# A minibinder against an SCP2 sterol-binding domain

A helical methionine, flanked by a phenylalanine and a threonine, lies at the center of the site studied here. It belongs to the target, an SCP2 sterol-binding domain-containing protein from a Thermoleophilia bacterium, and the binder is a helical miniprotein of 77 residues. All structures and outcomes described here are model predictions, and none is an experimental measurement.

Target sequence: MAETATVVAVFKDMEGKFKADKAAGIDATFQFDITGDGGGQWNAKIENGEATFSEGAAEAPTVTITALDEDWVNIVNGQLNPQMAFMTGKIKVKGDIGLATKLGTLFL

Starting binder sequence: SNMTKEEKKEKAKELLREAAEELAEEYGSEVTKEAYDEFLEIIEGASEEVLLRFLDKEEILQKLKFFVLIKKQRRAQ

Computed backbone of the complex, before any changes:
Amino acid sequence: MAETATVVAVFKDMEGKFKADKAAGIDATFQFDITGDGGGQWNAKIENGEATFSEGAAEAPTVTITALDEDWVNIVNGQLNPQMAFMTGKIKVKGDIGLATKLGTLFL
Amino acid sequence: SNMTKEEKKEKAKELLREAAEELAEEYGSEVTKEAYDEFLEIIEGASEEVLLRFLDKEEILQKLKFFVLIKKQRRAQ
Repeated sequence: MAETATVVAVFKDMEGKFKADKAAGIDATFQFDITGDGGGQWNAKIENGEATFSEGAAEAPTVTITALDEDWVNIVNGQLNPQMAFMTGKIKVKGDIGLATKLGTLFL
Repeated sequence: SNMTKEEKKEKAKELLREAAEELAEEYGSEVTKEAYDEFLEIIEGASEEVLLRFLDKEEILQKLKFFVLIKKQRRAQ
């Protein structure tokens, strides 16, 4: 299980990696539900080529990504391919699957 | 469950064929076949634990659609 501080650091890393030039025309909210003892909830709201990261649950997310804390850390650190993580069930996706395909391009 | 690993693979392949027929109508046969072939390789190499996830039609459909959309996205670049 990952420490909460580690998952917090991962979301800060994702914020710093955000690809504004790949977000043109996207107006959507990613919800991240991270399970395990080090987990929690974060959301990223994309609008006007910018992403705003917040702790907690968004009211009406466009897509929800669920993963175990250790798996999420490995995905963001490049140790686990996000597409394969989805295929093998380490990531669960609810909502707009088309938006989910952009996770790597936007934040990783 | 009494299903062998090989029986699980055959069930997953059946569901994949059904999902591919549905998605080919919406997204086109060529890109769907590319996604289908890639998914088929994943089924062939999958552990029994992973195969259990592929015994549900909606799960297969979602995952195949994900691959189709990724391939369409790459073609547009």

The site spans residues 82 to 102 of the target, so every residue numbered above 77 is the target's, and all others named are the binder's. Binder helices 2 and 3 meet the stretch from Met84 to Gly89, which includes the central Met87. Helix 4 runs across Phe86 and Met87 toward Ile97 and Thr101. Each variant is made from, and compared with, the best design so far, called the working design.

## Helix 4 over Phe86 and Ile97

The first variant combines K63N and F66M, and it ranks far worse than the starting design. Originally, Lys63 lies against Phe86 and Met87 and hydrogen-bonds to the Phe86 backbone, while Phe66 covers Gln83, Phe86, Ile97, Ala100 and Thr101. With a shorter side chain at 63 and no ring at 66, the model cannot place the binder reliably. Either mutation could be responsible.

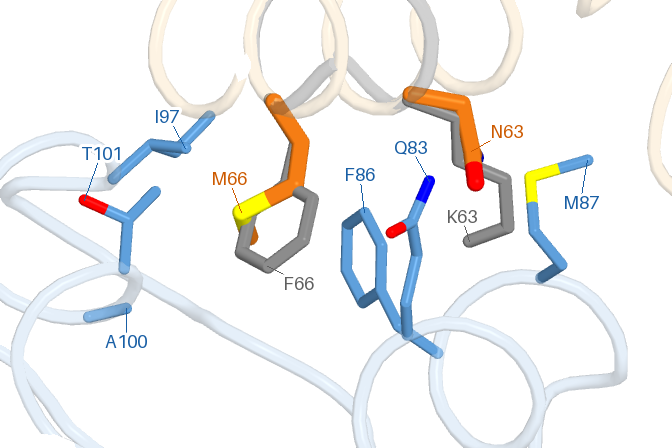
K63N and F66M near Phe86, Met87, Ile97 and Thr101, with old side chains in gray, new ones in orange and target residues in blue. Here and below, any dashes link polar atoms that lie close in one sampled model; the discussion ignores those that don't recur across predictions.

K65R leaves predicted binding essentially unchanged. Arginine rests on Ile97 just as lysine does, probably because both offer a hydrocarbon stem beneath a positive tip. The working design keeps Lys65.

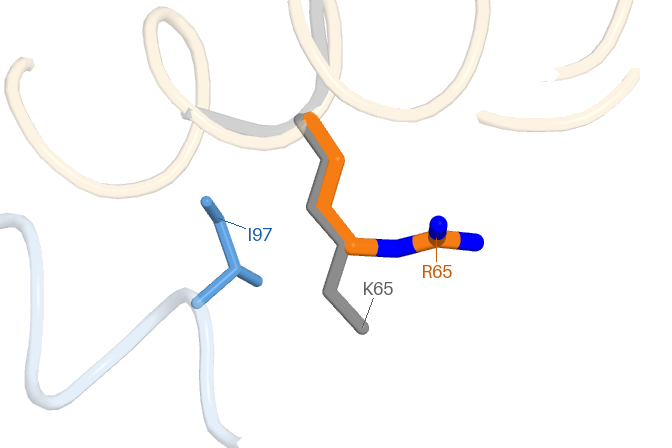
K65R beside the target's Ile97.

With K63Y and F66V together, the design ranks worse. Tyr63 still touches Phe86 and Met87 but lacks the backbone hydrogen bond, and the small Val66 no longer reaches Gln83 or Ala100. The neighbors adjust: Arg53 moves its backbone bond from Thr88 to Met87 and leaves Gly89, Gln62 leaves Phe86, and Phe54 and Leu69 gain contact with Met87 and Thr101, respectively. These gains apparently do not offset the losses, and the pair is dropped.

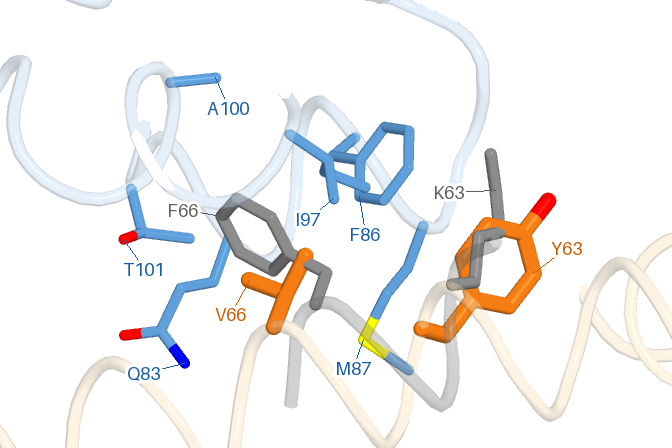
K63Y and F66V among Gln83, Phe86, Met87, Ile97, Ala100 and Thr101.

## Helices 3 and 4 around Met87 and Thr88

F54Y makes predicted binding stronger. Phe54, on helix 3, only grazes Met87, whereas Tyr54 hydrogen-bonds to that residue's backbone. The added hydroxyl probably finds an available carbonyl oxygen, giving the ring a polar anchor with little change in size. The mutation enters the working design.

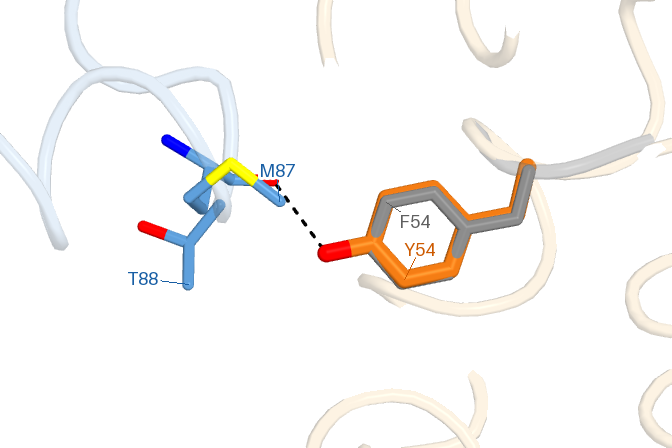
F54Y next to Met87 and Thr88.

After V50K, the binder is much less likely to bind, by the model. Val50 sits against Thr88, a contact suited to a compact, nonpolar side chain, and the lysine variant has no dependable predicted pose. A long, charged residue may be hard to accommodate there, so valine stays.

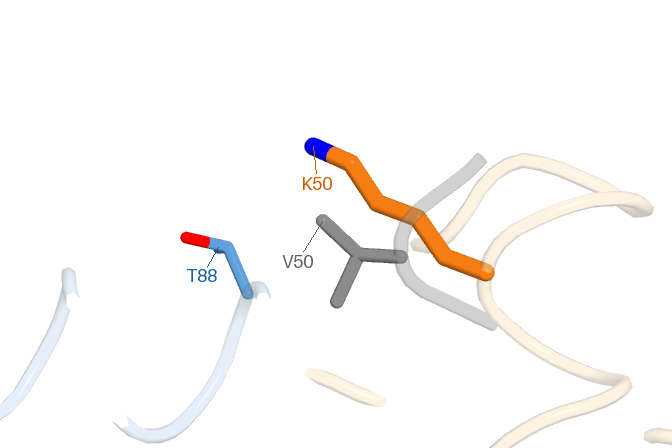
V50K beside Thr88.

The K63W variant ranks far worse. The slender Lys63 chain lies along Phe86 and Met87 in the working design, but with tryptophan the model settles on no convincing complex. A broad, rigid ring plausibly fits poorly in that space and cannot reproduce the reach of the lysine amine. Lys63 is retained.

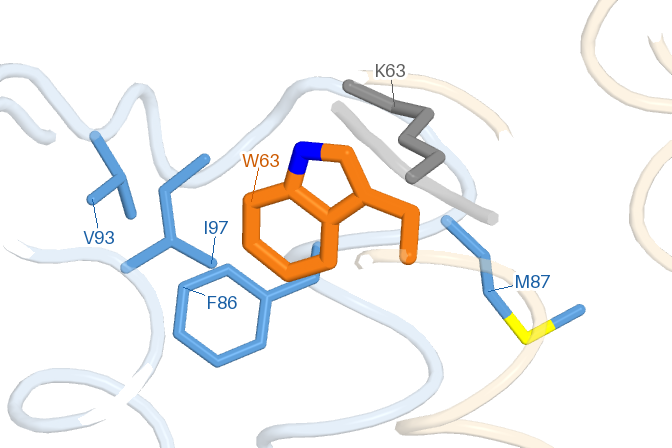
K63W with Phe86, Met87, Val93 and Ile97.

Pairing R53I with F66Y gives a design that ranks better. Arg53 hydrogen-bonds to the Thr88 backbone and touches Gly89, while Ile53 merely brushes these residues. Tyr66 covers Gln83, Phe86, Ile97 and Thr101, as the phenylalanine in the working design does. The contacts do not explain the gain, and neither mutation can be credited alone, although the arginine's hydrogen bond is evidently dispensable in this combination. Both are carried forward.

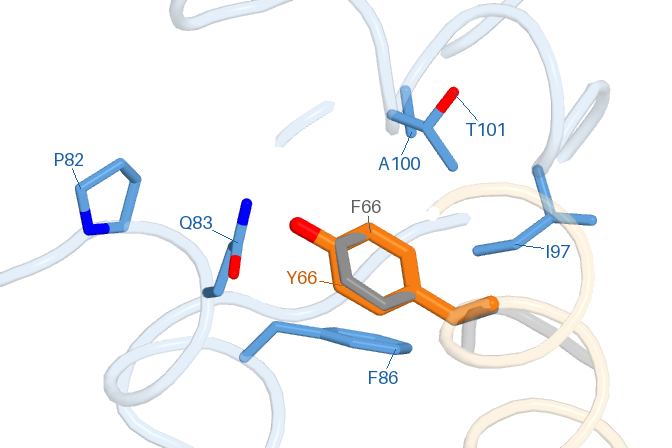
F66Y among Pro82, Gln83, Phe86, Ile97, Ala100 and Thr101.

For I53Q with Y66I, predicted binding is much weaker. Gln53 makes hydrogen bonds that isoleucine cannot, to the Thr88 backbone and to Lys92. Ile66, however, holds only Phe86 and Ile97, giving up Gln83 and Thr101, although Ile70 now reaches Gln83. Loss of the ring's broad coverage is a likely cause, though the two effects are not separated. The working design keeps Ile53 and Tyr66.

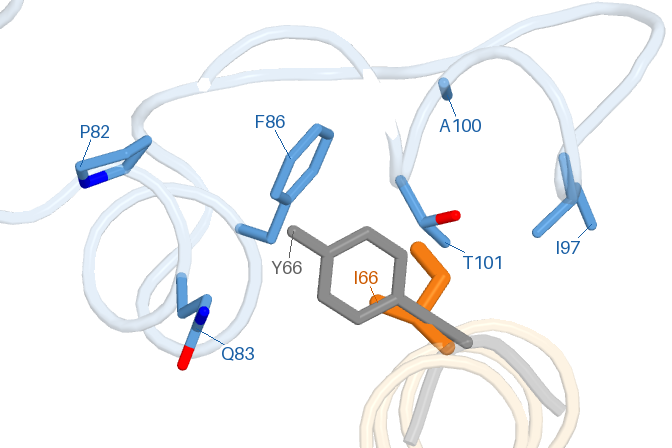
Y66I against Gln83, Phe86, Ile97 and Thr101.

## The surface from Met84 to Val93

I42R ranks worse than the working design. Ile42, on helix 2, bridges Met84 and Met87, whereas arginine touches only Met87. The methionines form a nonpolar surface that presumably offers little to a charged guanidinium group, and the mutation is not kept.

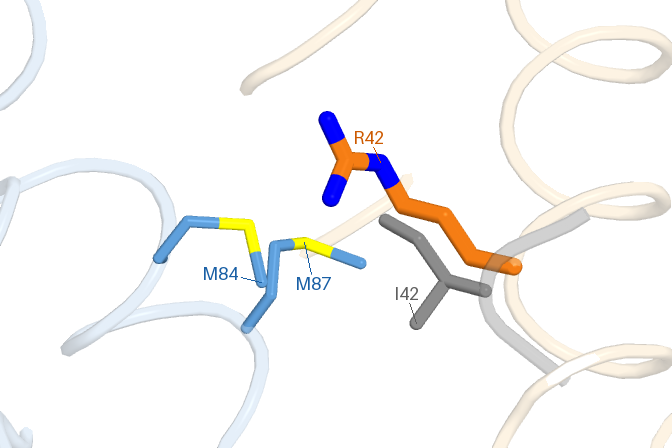
I42R facing Met84 and Met87.

Combining Q62M and K63Y leaves the design far less likely to bind, according to the model. Met62 preserves the glutamine's contacts with Phe86 and Ile97 but loses its hydrogen bond to the Val93 backbone. Tyr63 touches Phe86 and Met87, as does Lys63, which shows no backbone bond in the current working design. Elsewhere, Tyr54 gains packing against Met87 and Lys65 loses Ile97. The pair is discarded, and this comparison alone cannot assign the cost.

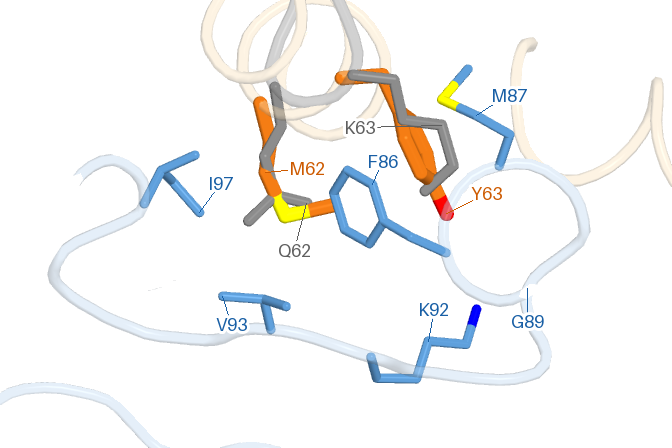
Q62M and K63Y near Phe86, Met87, Lys92, Val93 and Ile97.

Q62M by itself ranks about level with the working design. Methionine again lies on Phe86 and Ile97 without the Val93 hydrogen bond, which suggests that this bond is replaceable when the packing remains. The preceding loss therefore points to K63Y, alone or in combination with Met62. Since tyrosine touches the same residues as lysine, shape or charge may be what matters at 63. Gln62 remains in place.

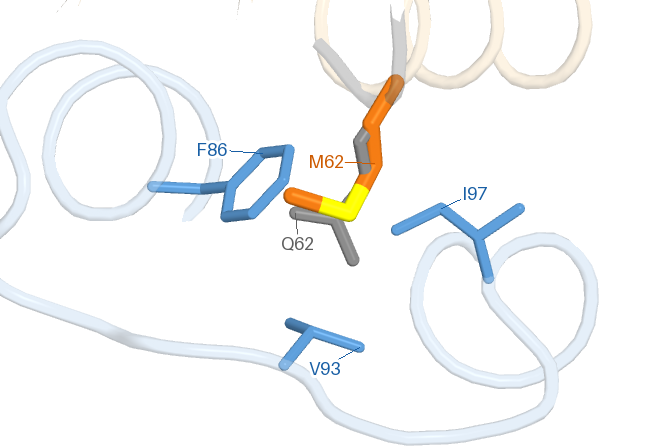
Q62M alongside Phe86, Val93 and Ile97.

Predicted binding falls sharply with F39K. Lysine still reaches Met87, as Phe39 does, but the neighboring Ile42 loses Met84. The aromatic ring may both shield the methionine and help position helix 2, roles that a flexible, charged chain would fill poorly. Phe39 is kept.

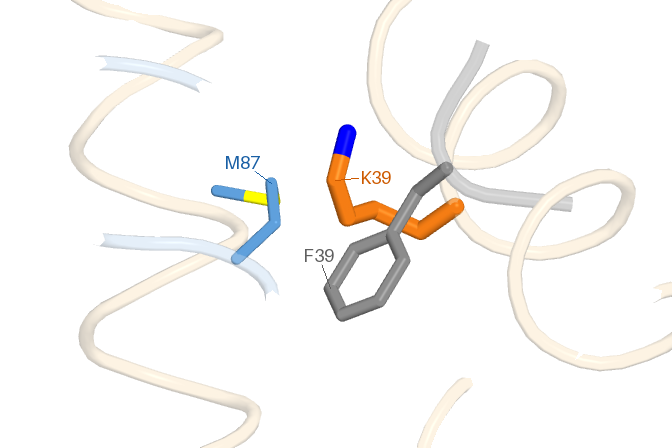
F39K next to Met87.

The variant carrying Y54M and R74H ranks worse. Met54 has only marginal contact with Met87 and no hydroxyl to bond with its backbone, while position 74 makes no lasting contact as either arginine or histidine. The lost hydrogen bond is the more plausible cause, consistent with the earlier gain from F54Y, but it is not isolated here. Neither mutation is adopted.

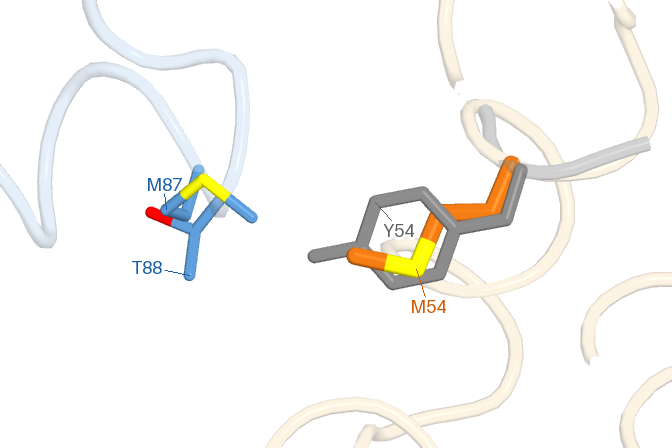
Y54M beside Met87 and Thr88.

With F67L, the binder is more likely to bind, by the model. Leucine maintains the phenylalanine's contact with Met87, and Ile70, one helical turn away, gains contact with Gln83. A smaller nonpolar side chain may let this part of helix 4 settle more snugly against the target. Leu67 joins the working design.

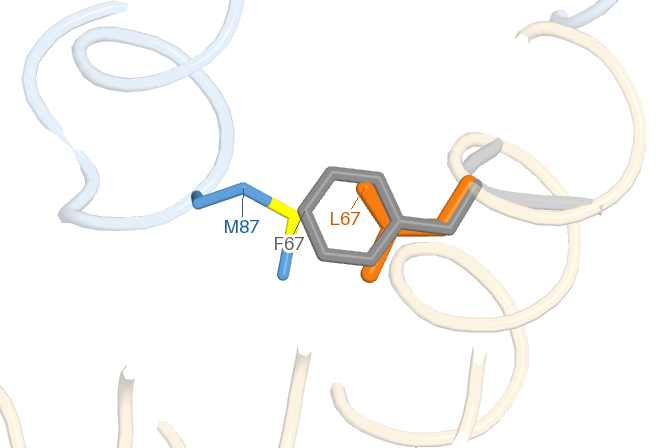
F67L against Met87.

## The Gln83 and Thr101 side and its neighbors

Q73E makes no appreciable difference to the ranking. Gln73 hydrogen-bonds to Thr101, and glutamate exchanges that bond for a salt bridge with Lys102. At the edge of the site, where water competes for polar groups, the two may be of similar value. The working design retains glutamine.

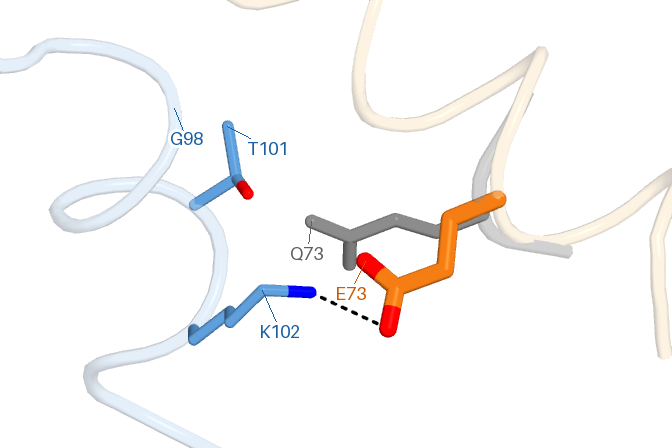
Q73E near Gly98, Thr101 and Lys102.

Together, I42T and Y54Q make predicted binding much weaker. Thr42 has no sustained contact with the target, where isoleucine spans Met84 and Met87. Gln54 hardly reaches Met87, losing both the packing and the backbone bond of tyrosine. The Lys63 bond to the Phe86 backbone, present again in the working design, also disappears. Withdrawing cover from Met87 at both positions probably accounts for the loss, and the pair is rejected.

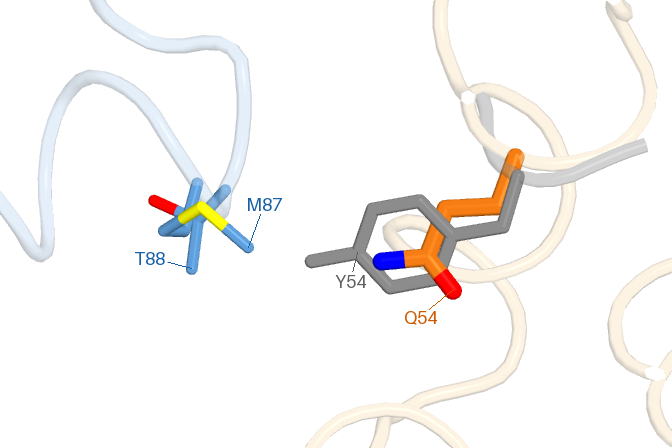
Y54Q with Met87 and Thr88.

A variant with I42Y and Q73L ranks much the same as the working design. Tyr42 keeps both methionine contacts and adds a hydrogen bond to Gln83. Glu38 also bonds to Gln83, and Leu67 takes over from Ile70 in packing against it. Meanwhile, Leu73 gives up the Thr101 hydrogen bond and only skims Thr101 and Lys102. The mutations may each be neutral or may cancel, and neither is carried forward.

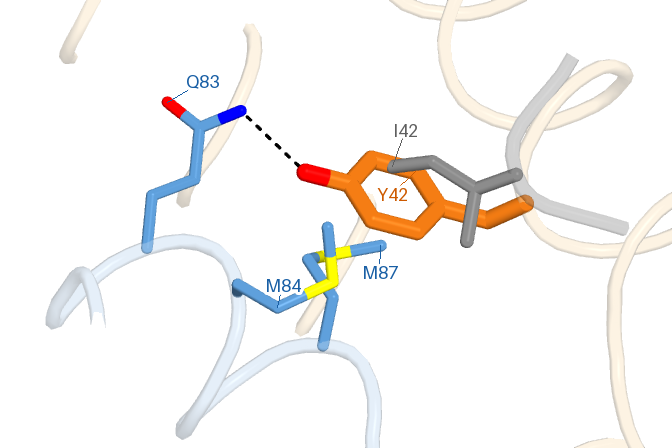
I42Y among Gln83, Met84 and Met87.

Predicted binding is about the same after K57P and R74K. Position 57 makes no persistent contact with the target before or after, and Lys74 loses only the arginine's glancing contact with Gln83. Both positions appear peripheral to the interface, and the working design is unchanged.

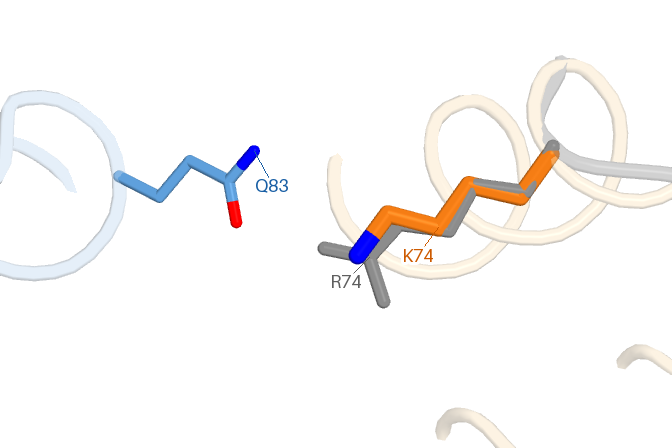
R74K near Gln83.

Y66D ranks far worse. The tyrosine spreads over Gln83, Phe86, Ile97 and Thr101, whereas the aspartate variant cannot be positioned with confidence. A short, charged side chain would leave this largely nonpolar patch uncovered and place a carboxylate against it. That reading agrees with the poorer rankings of the paired variants carrying methionine, valine or isoleucine here, and Tyr66 stays.

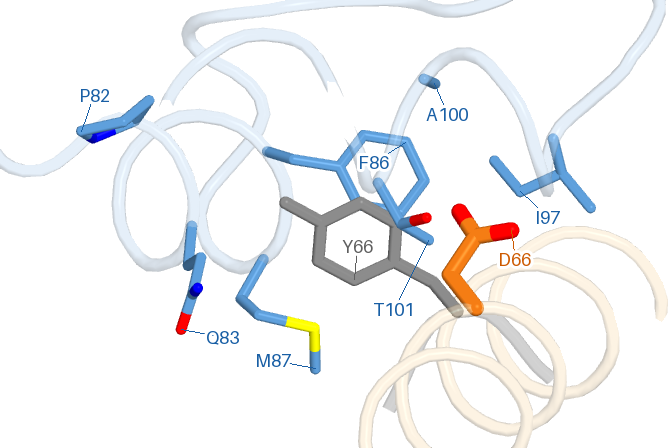
Y66D, laid onto the earlier design's pose, with Gln83, Phe86, Met87, Ile97 and Thr101.

## The interface as a whole

The best design overall carries R53I, F54Y, F66Y and F67L. It ranks far better than the starting design, and its interface is predicted with confidence.

Final binder sequence: SNMTKEEKKEKAKELLREAAEELAEEYGSEVTKEAYDEFLEIIEGASEEVLLIYLDKEEILQKLKYLVLIKKQRRAQ

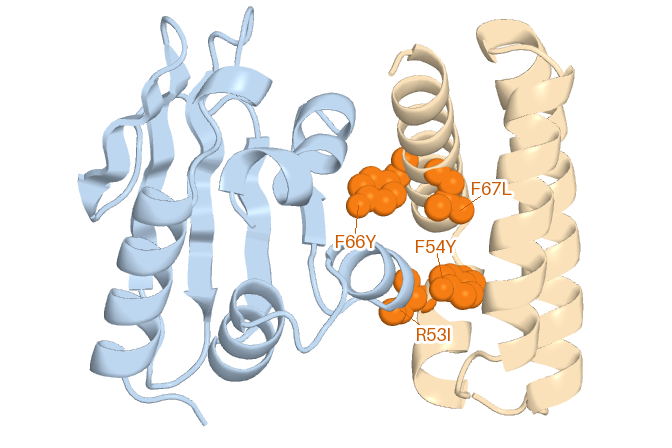
The final complex, with the target in pale blue, the binder in pale orange and side chains that differ from the start as orange spheres.

The predictions favor a largely nonpolar collar around the target's Met87. This means phenylalanine at binder position 39, leucine in preference to phenylalanine at 67, and a residue at 42 that also covers Met84, such as isoleucine or possibly tyrosine. Tyrosine at 54 adds a hydrogen bond to the Met87 backbone, and the compact Val50 suits Thr88. On helix 4, the model prefers lysine at 63, lying along Phe86 and Met87, and an aromatic ring at 66 spanning Gln83, Phe86, Ile97 and Thr101. Leu69 and Ile70 extend that nonpolar face.

Positions 57, 62, 65, 73 and 74 tolerate the substitutions tried, and extra polar contacts at the margins bring no evident predicted gain. The predictions argue against lysine at 39 or 50, arginine at 42, a bulky ring at 63, removing the tyrosine at 54, and a small or charged side chain at 66.